# Side-chain variants of a minibinder against glutathione peroxidase

Target, glutathione peroxidase: MSPGQSEFTPYKMLRTAARRFMSSPPKTFYDFSARDILGSQQLDFSQFRGQVVIVVNAATYCGYTKSNYSGLSELLDKYYDKGLRVMMFPCNQFMNQEKDEAEKIKAFAEQYDKRFILAEKVDVNGSDAHPLWKFLKDKCPGFLVDAIKWNFTKFIIDKSGNPVARFAPNDEPKAMTSKIEELL

Starting minibinder, 91 residues: MAKILIDEFMFSIEAFKKLPKDIREKAEEFIELAKTQEGEVELMMHVNPKTGDVELGYVTASGKMQFAIIDPKTLEVELTKPVLVLFSDEQ

This is the structural model for those sequences.
């Protein structure tokens, strides 16, 4: 059984969450957008109203890649018809493990599951981080800091567009099962 | 000198202690680098199951992040340049 997730991990030895430097106006997931993986079309996130969405920063050449892609596909097998969706953002910020061109990334991901929603490659940390990732880090803070710390950090978005949980890279996707069932 | 914070899901002390001695000594050099930072620092360690590489990192409370990869066969260390990973646009 997986150890406690970030949602269930106590903040032992930690003080109050670090101060946020996030935007001032209230937003939901539906106020954001991104281009698809090939950059040809805009993904309108408002289409996901009433659905539960997992958002993950992905990499093709990470040691966690197989377990996460397979585990996310298994979650879609169970919950897709009940409203679960998975959105993946390729990200090369962690040891250059996502170097390939978009077409190769797409082909690789689709070998696991064609139901994955594949977005454009983005930065998730730093001043050039995609606005959605700044929003996710603000709403679901990390342990010491809110920064994304490795490939395959996972966030769960509820049916109203609110980020409600953050799962660590070494949390296998099945660790999200009870939270998904609560939110569906 | 930085205060080291451990989240056991990001840095397993047991896994660190099980590293072969030569590899662990290289990892300790990286940890000493992390200790030279300011404030609080979270450590990260991952043994890549495909390559056996030992991947280490730290992040400071101010958002400075740096990584190292230790090749388990050669003991060569690839150290990234530090990067700032938090917003700086609230001025």
């Amino acid at each position: 059984m997986s150890p406690g997730q970030s949602e269930f991990t106590p903040y032992k030895m930690l003080r109050t969450a670090a101060r946020r430097f996030m935007s001032s106006p209230p937003k939901t997931f539906y106020d954001f957008s991104a281009r698809d993986i090939l950059g040809s079309q805009q993904l309108d996130f408002s289409q996901f109203r009433g659905q539960v969405v997992i958002v993950v920063n992905a990499a093709t050449y990470c040691g966690y890649t197989k377990s996460n892609y397979s585990g996310l596909s298994e979650l879609l097998d169970k919950y897709y018809d009940k409203g679960l969706r998975v959105m993946m953002f390729p990200c090369n910020q962690f040891m250059n493990q996502e170097k390939d061109e978009a077409e190769k990334i797409k082909a690789f991901a689709e070998q696991y599951d064609k139901r994955f929603i594949l977005a454009e490659k983005v930065d998730v940390n730093g001043s050039d981080a995609h606005p959605l990732w700044k929003f996710l880090k603000d709403k679901c803070p990390g342990f010491l800091v809110d920064a994304i710390k490795w490939n395959f950090t996972k966030f769960i978005i509820d049916k109203s567009g609110n980020p409600v949980a953050r799962f660590a890279p070494n949390d296998e996707p099945k660790a999200m099962t009870s939270k998904i069932e609560e939110l569906l | 000198m930085a205060k080291i914070l451990i989240d056991e899901f990001m840095f397993s002390i047991e896994a660190f202690k099980k590293l072969p001695k030569d590899i662990r000594e290289k990892a300790e050099e990286f940890i000493e680098l992390a200790k030279t930072q300011e404030g609080e620092v979270e450590l990260m360690m991952h043994v890549n199951p495909k390559t056996g590489d030992v991947e280490l990192g730290y992040v400071t409370a101010s958002g400075k992040m740096q990584f190292a990869i230790i090749d388990p066969k050669t003991l060569e260390v690839e150290l990234t340049k530090p990067v700032l990973v938090l917003f700086s646009d609230e001025q």

The site consists mostly of target loops. The binder's β-strands and adjoining loops cover a largely hydrophobic stretch of the target from F143 to W150, which includes the charged K149. They also reach target G63, Y64, F94, M95, Q97, N125 and N170.

Every structure and binding outcome described here comes from computation, not experiment. Each round mutates the reference, meaning the best design so far, and is compared with it. The starting minibinder is the first reference.

## Round 1: M65G

Binder M65, on strand 4, lightly brushes target F94, N125, A147 and I148. With glycine in its place, the design is predicted to bind worse, and the reference stands. No reliable pose emerges. Glycine may leave a gap at the interface or make the strand too flexible.

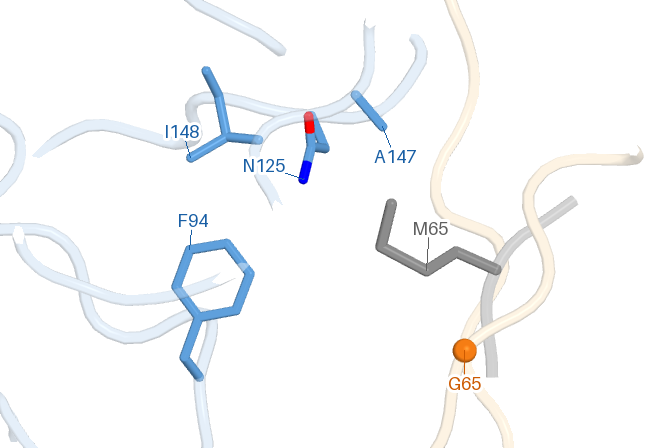
M65G beside target F94, N125, A147 and I148, with the old side chain in gray, the new residue in orange and target residues in blue. These views use one predicted model apiece and draw its polar contacts as dashes; the text follows the consensus of the predictions, so the two can differ.

## Round 2: L33I

Binder L33 lies in helix 2 and has no consistent contact with the target. Isoleucine leaves predicted affinity essentially unchanged and is not kept. It makes no lasting contact either, although the pose shifts and binder N48 meets target G63. A conservative swap away from the interface probably matters little.

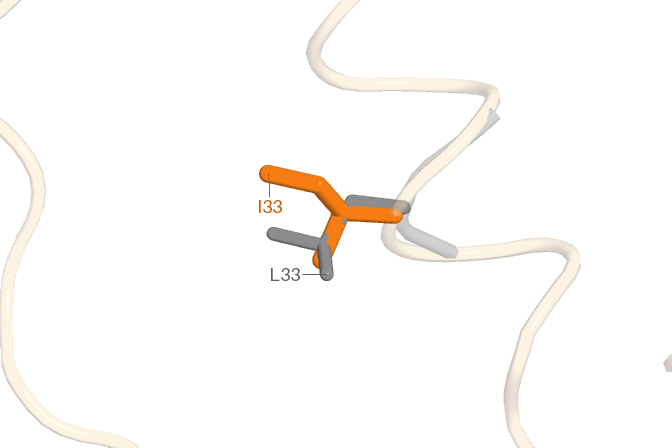
L33I, with the old binder superimposed on the new pose and no target residue near enough to draw.

## Round 3: L5F and E42Q

Binder L5, on strand 1, rests against target L144. Binder E42, on strand 2, lies against target F143, L144 and K149 and forms a salt bridge with that lysine. The double mutant comes out far behind in the prediction and is dropped. It cannot be placed on the target with confidence. Neutral glutamine cannot preserve the salt bridge, and phenylalanine may crowd L144, but the two effects are not separable.

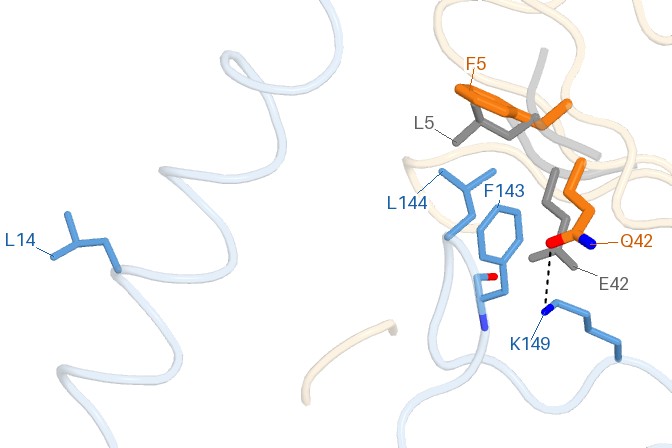
E42Q and L5F with target L14, F143, L144 and K149.

## Round 4: E90D

Binder E90, in the C-terminal tail, has no regular partner on the target. Shortened to aspartate, it gives a design that performs about equally in silico, so the reference stays. D90 forms a salt bridge with target R15, and binder H46 gains contact with target G63. An ion pair so near a chain end may be too exposed and mobile to contribute much.

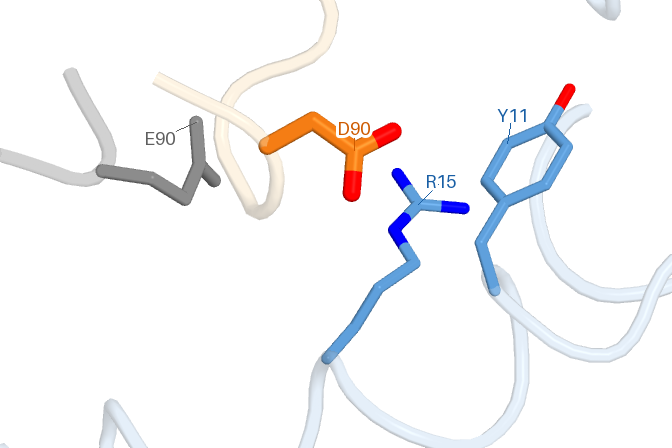
E90D with target Y11 and R15, the old binder superimposed on the new pose.

## Round 5: F9Y and L86V

Both positions lie in binder loops. F9 hydrogen-bonds through its backbone to target N170, while L86 grazes target G126 and A147. Predicted affinity holds roughly level, and neither mutation is retained. Y9 preserves the hydrogen bond, as expected of a main-chain interaction, and V86 has no persistent contact. The added hydroxyl apparently finds no useful partner.

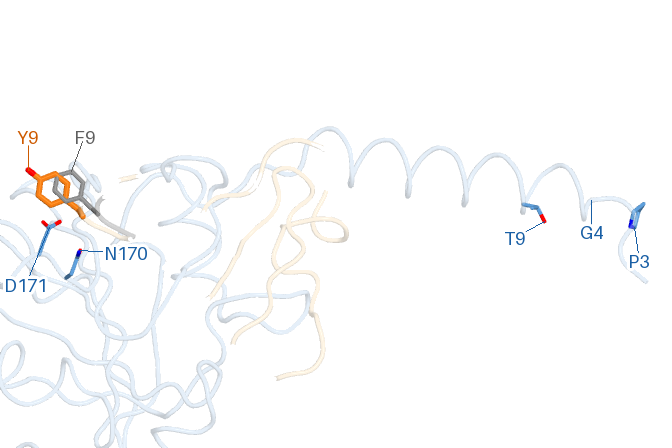
F9Y with target P3, G4, T9, N170 and D171.

## Round 6: D7F and E42L

Binder loop residue D7 sits against target F143, and binder E42 contacts F143 and L144 while pairing with K149. When both acids become hydrophobic, predicted affinity decreases sharply, and the reference is unchanged. The variant has no dependable pose. Although nonpolar residues might seem suited to this patch, losing the counter-charge to K149 could outweigh any packing gain. D7F may also contribute.

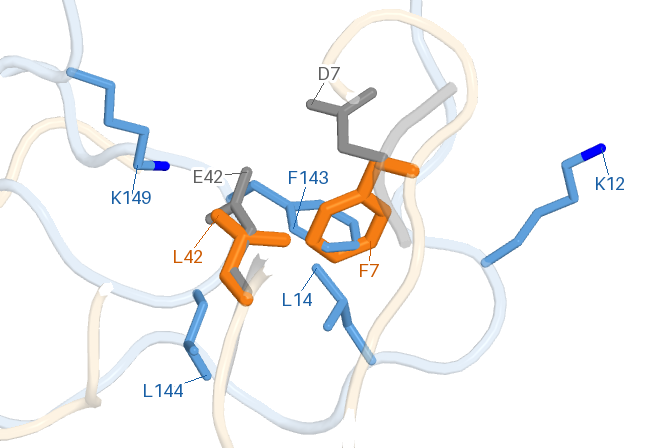
E42L and D7F with target K12, L14, F143, L144 and K149, the variant superimposed on the earlier design's pose.

## Round 7: F9Y and E42F

In the reference, the backbone of binder F9 bonds to target N170, and binder E42 holds its salt bridge to target K149 beside F143 and L144. This variant underperforms by a wide margin in silico and is discarded. Its placement on the target is uncertain. Because F9Y is tolerated in round 5, E42F is the likelier cause, plausibly through lost charge and added bulk.

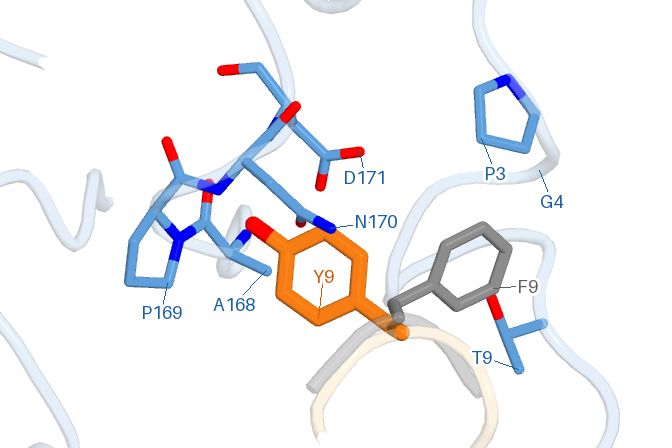
F9Y with target P3, G4, T9, A168, P169, N170 and D171, the variant superimposed on the earlier design's pose.

## Round 8: F87D

Binder F87, in the C-terminal loop, makes no sustained contact with the target. The aspartate variant comes out ahead in the prediction and becomes the reference. D87 lies against target K134 and forms a salt bridge with K137, both in a helix. A carboxylate appears to complement this basic patch and may help tether the tail.

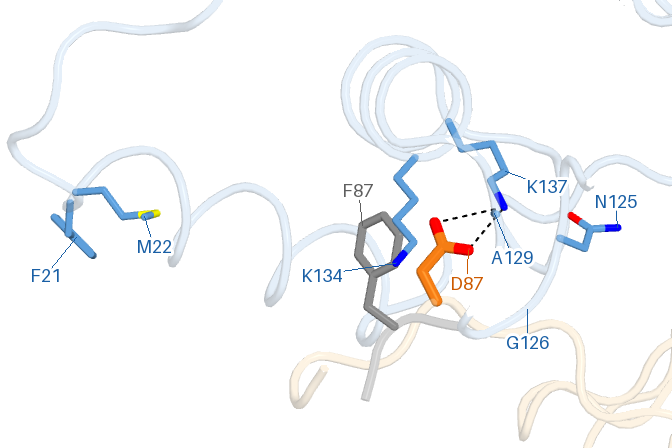
F87D with target F21, M22, N125, G126, A129, K134 and K137.

## Round 9: D87W

Binder D87 touches target K134 and pairs with K137. With tryptophan here, predicted affinity decreases, so aspartate stays. W87 still rests against K134, but the salt bridge is gone. Both aromatic residues tried at this position trail aspartate, suggesting that charge matters more than surface area.

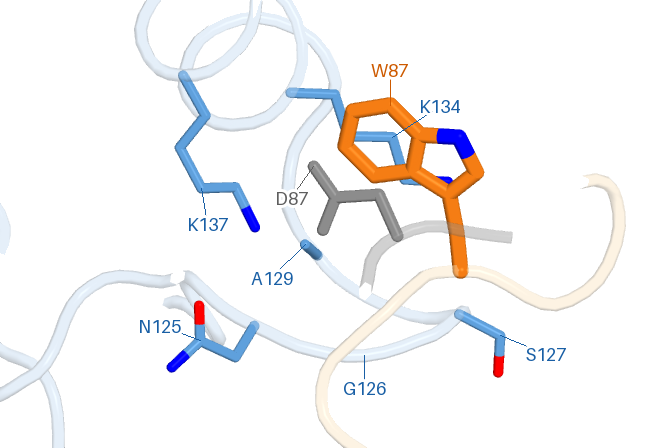
D87W with target N125, G126, S127, A129, K134 and K137.

## Round 10: E55N

Binder E55, on strand 3, hydrogen-bonds to target Q97 and leans on W150. The asparagine variant outperforms the reference in silico and replaces it. N55 keeps the W150 contact but loses the bond to Q97, while binder N48 gains contact with target G63. The contacts alone do not clearly explain the gain. A short, neutral amide may cost less to shield from water beside tryptophan than a carboxylate does.

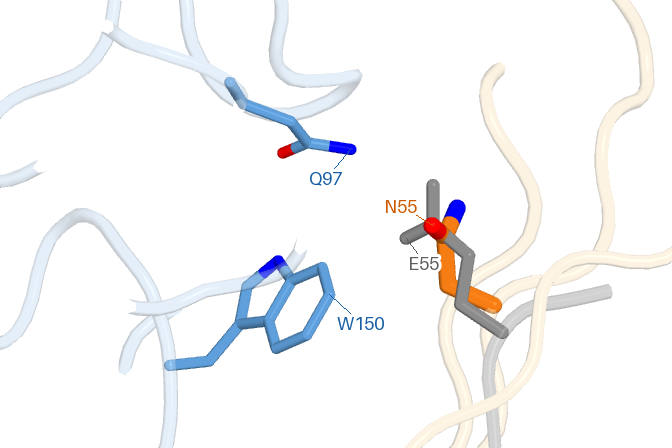
E55N with target Q97 and W150.

## Round 11: M65I

In the current reference, binder M65 lies along target K149. The isoleucine variant is predicted to bind much worse and is set aside. I65 only skims target A147 and I148, and binder V85 loses its contact with A147. Hydrophobicity alone seems insufficient, since the shorter, β-branched side chain probably lacks methionine's reach and flexibility.

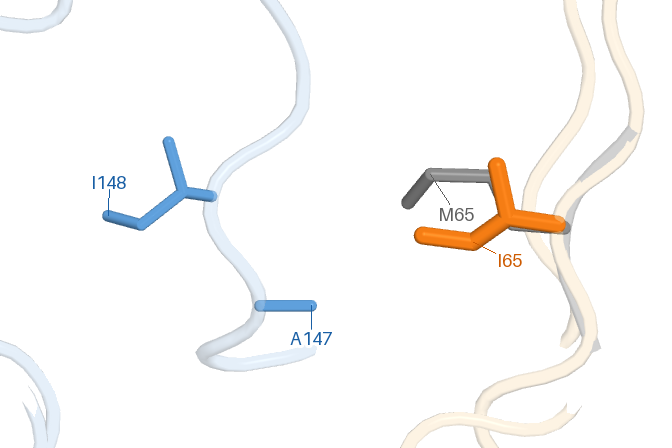
M65I with target A147 and I148, the old binder superimposed on the new pose.

## Round 12: H46N and F67N

Binder H46, on strand 2, contacts target G63 and Y64. Binder F67, on strand 4, nestles among target F94, M95 and W150. With asparagine at both positions, the design comes out behind in the prediction and is not kept. N46 retains only Y64 and N67 only W150, although binder E42 gains a hydrogen bond to the backbone of target L144. Reduced packing is a plausible cause, but neither mutation is tested alone.

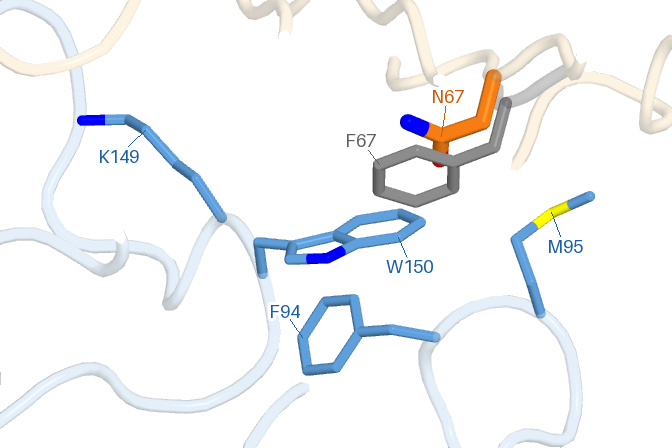
F67N with target F94, M95, K149 and W150.

## Round 13: F9K and K50E

Binder F9 engages target N170 only through its backbone, and binder K50, in another loop, places its positive charge near target K66. Predicted affinity increases, and both mutations enter the reference. K9 keeps the backbone bond, contacts target A168 and D171, and forms a salt bridge with D171. E50 lies against K66, turning a likely repulsion into a salt bridge. Better charge matching probably explains the gain, though each mutation's share is unknown.

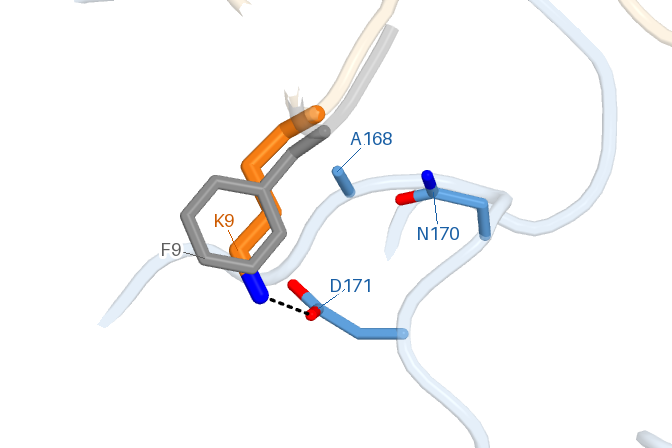
F9K with target A168, N170 and D171.

## Round 14: L84N

Binder L84, in the C-terminal loop, makes only glancing contact with target G126. The asparagine variant is predicted to bind about as well and is not adopted. N84 remains just as peripheral, and a main-chain hydrogen bond between binder L86 and target S127 disappears. Neither this side chain nor that bond seems to carry much weight.

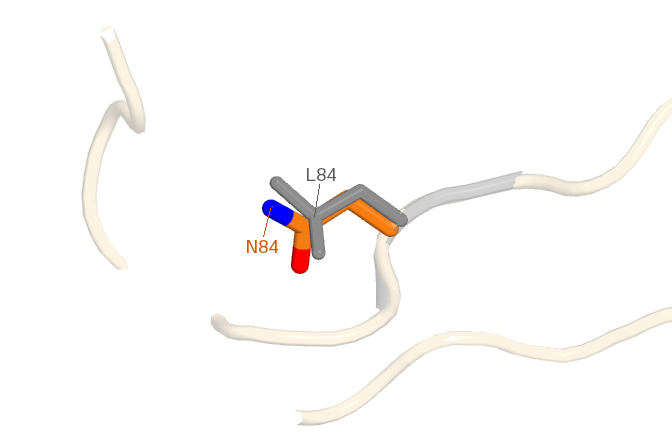
L84N, with no target residue near enough to draw.

## Round 15: H46Q

Binder H46 contacts target G63 and Y64 and hydrogen-bonds to the tyrosine. With glutamine, the design comes out about even in the prediction, and histidine stays. Q46 keeps only the packing against Y64. In the tail, backbone bonds from binder L86 to target S127 and from binder D87 to target K134 are lost. The hydrogen bond to Y64 thus appears dispensable.

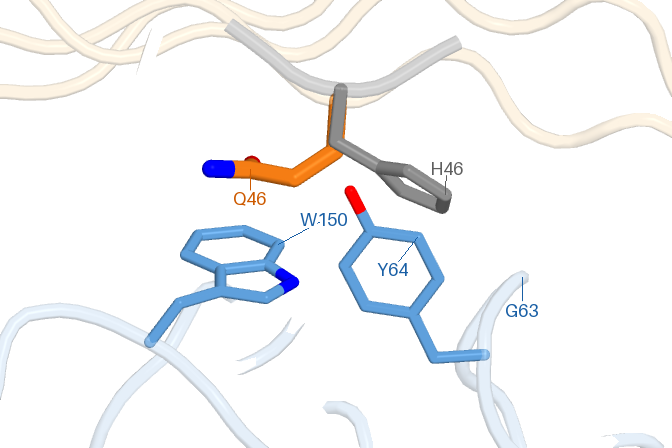
H46Q with target G63, Y64 and W150.

## Round 16: H46P and M65Q

Binder H46 engages target G63 and Y64, while binder M65 rests on target K149. The double mutant underperforms in silico, leaving the reference in place. P46 contacts target Y64 and W150, and Q65 hydrogen-bonds to the K149 backbone. Binder P49 loses target G63, and binder V85 and L86 lose their main-chain bonds to target G126 and S127. Proline may distort strand 2, although the more polar residue at 65 could also be responsible.

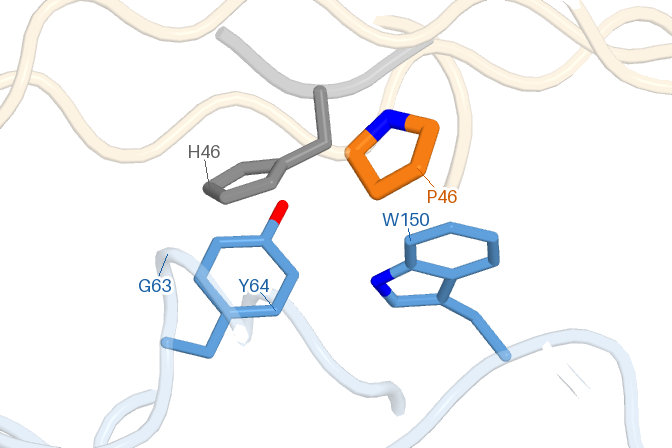
H46P with target G63, Y64 and W150.

## Round 17: M65Y and F67S

These binder residues are neighbors on one face of strand 4, M65 against target K149 and F67 against target F94, M95 and W150. Predicted affinity scarcely moves, and the pair is not carried forward. Y65 reaches F94 and hydrogen-bonds to the K149 backbone, whereas S67 merely brushes M95. Binder V85, L86 and D87 lose backbone hydrogen bonds to the target. The ring gained at 65 may offset the ring lost at 67.

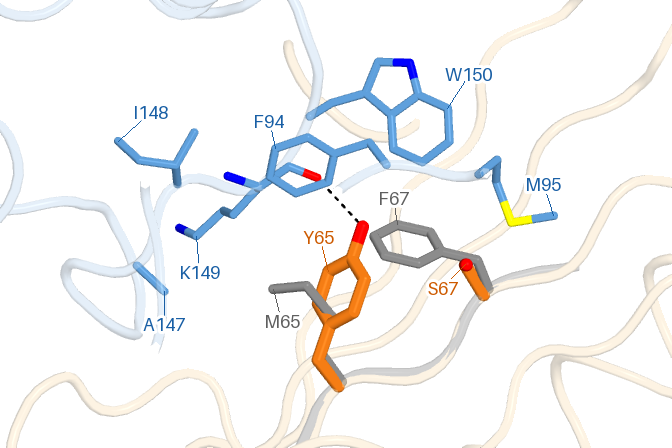
M65Y and F67S with target F94, M95, A147, I148, K149 and W150.

## Round 18: M44F

Binder M44, on strand 2, sits against target K149. The phenylalanine variant roughly matches the reference in silico and does not replace it. F44 contacts target W150 instead, while binder V59 picks up K149. Backbone bonds from binder L86 and D87 to the target are again lost. One packing contact seems to be traded for another of similar value.

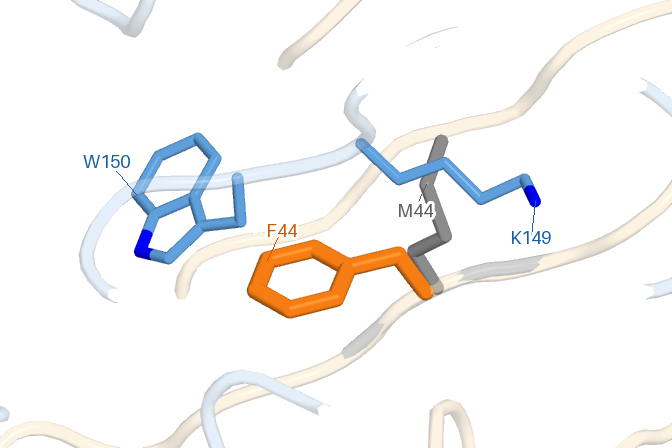
M44F with target K149 and W150.

## The design with F9K, K50E, E55N and F87D

The best design overall is the reference established in round 13. It is predicted to bind far better than the starting minibinder, and its interface is modelled with confidence.

Final sequence: MAKILIDEKMFSIEAFKKLPKDIREKAEEFIELAKTQEGEVELMMHVNPETGDVNLGYVTASGKMQFAIIDPKTLEVELTKPVLVLDSDEQ

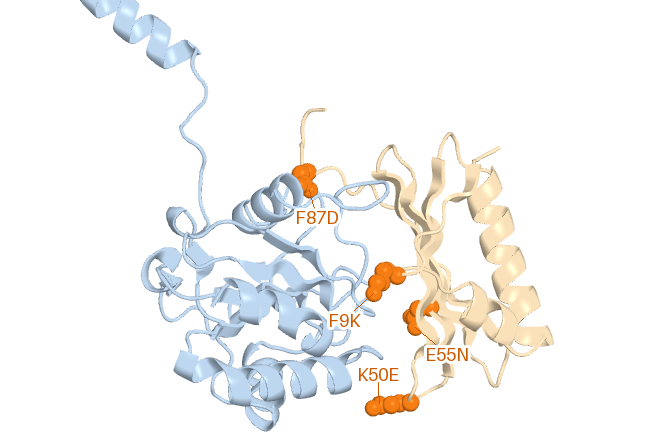
The whole final complex, with the target in pale blue, the binder in pale orange and the side chains changed by F9K, K50E, E55N and F87D as orange spheres.

## What the predictions favor against this target

At the center, the predictions favor surrounding target K149 with glutamate at binder position 42 and long, largely nonpolar side chains at 44 and 65. Every variant lacking E42 falls far behind, although each carries a second mutation. Position 44 accepts methionine or phenylalanine. Target F94, M95 and W150 appear to suit a nearby aromatic ring, supplied by binder F67 or perhaps partly by tyrosine at 65. Beside W150, neutral asparagine at binder position 55 is preferred to glutamate, and either histidine or glutamine at 46 serves against target Y64.

At the rim, the predictions favor complementary charges: aspartate at binder position 87 for target K134 and K137 and, tested only together, lysine at 9 for target D171 and glutamate at 50 for target K66. An extra salt bridge from position 90 brings no evident benefit.

The changes to avoid, according to the predictions, are removing the charge at binder position 42, placing glycine or isoleucine at 65, and using an aromatic residue at 87. The pairs H46N with F67N and H46P with M65Q are also disfavored.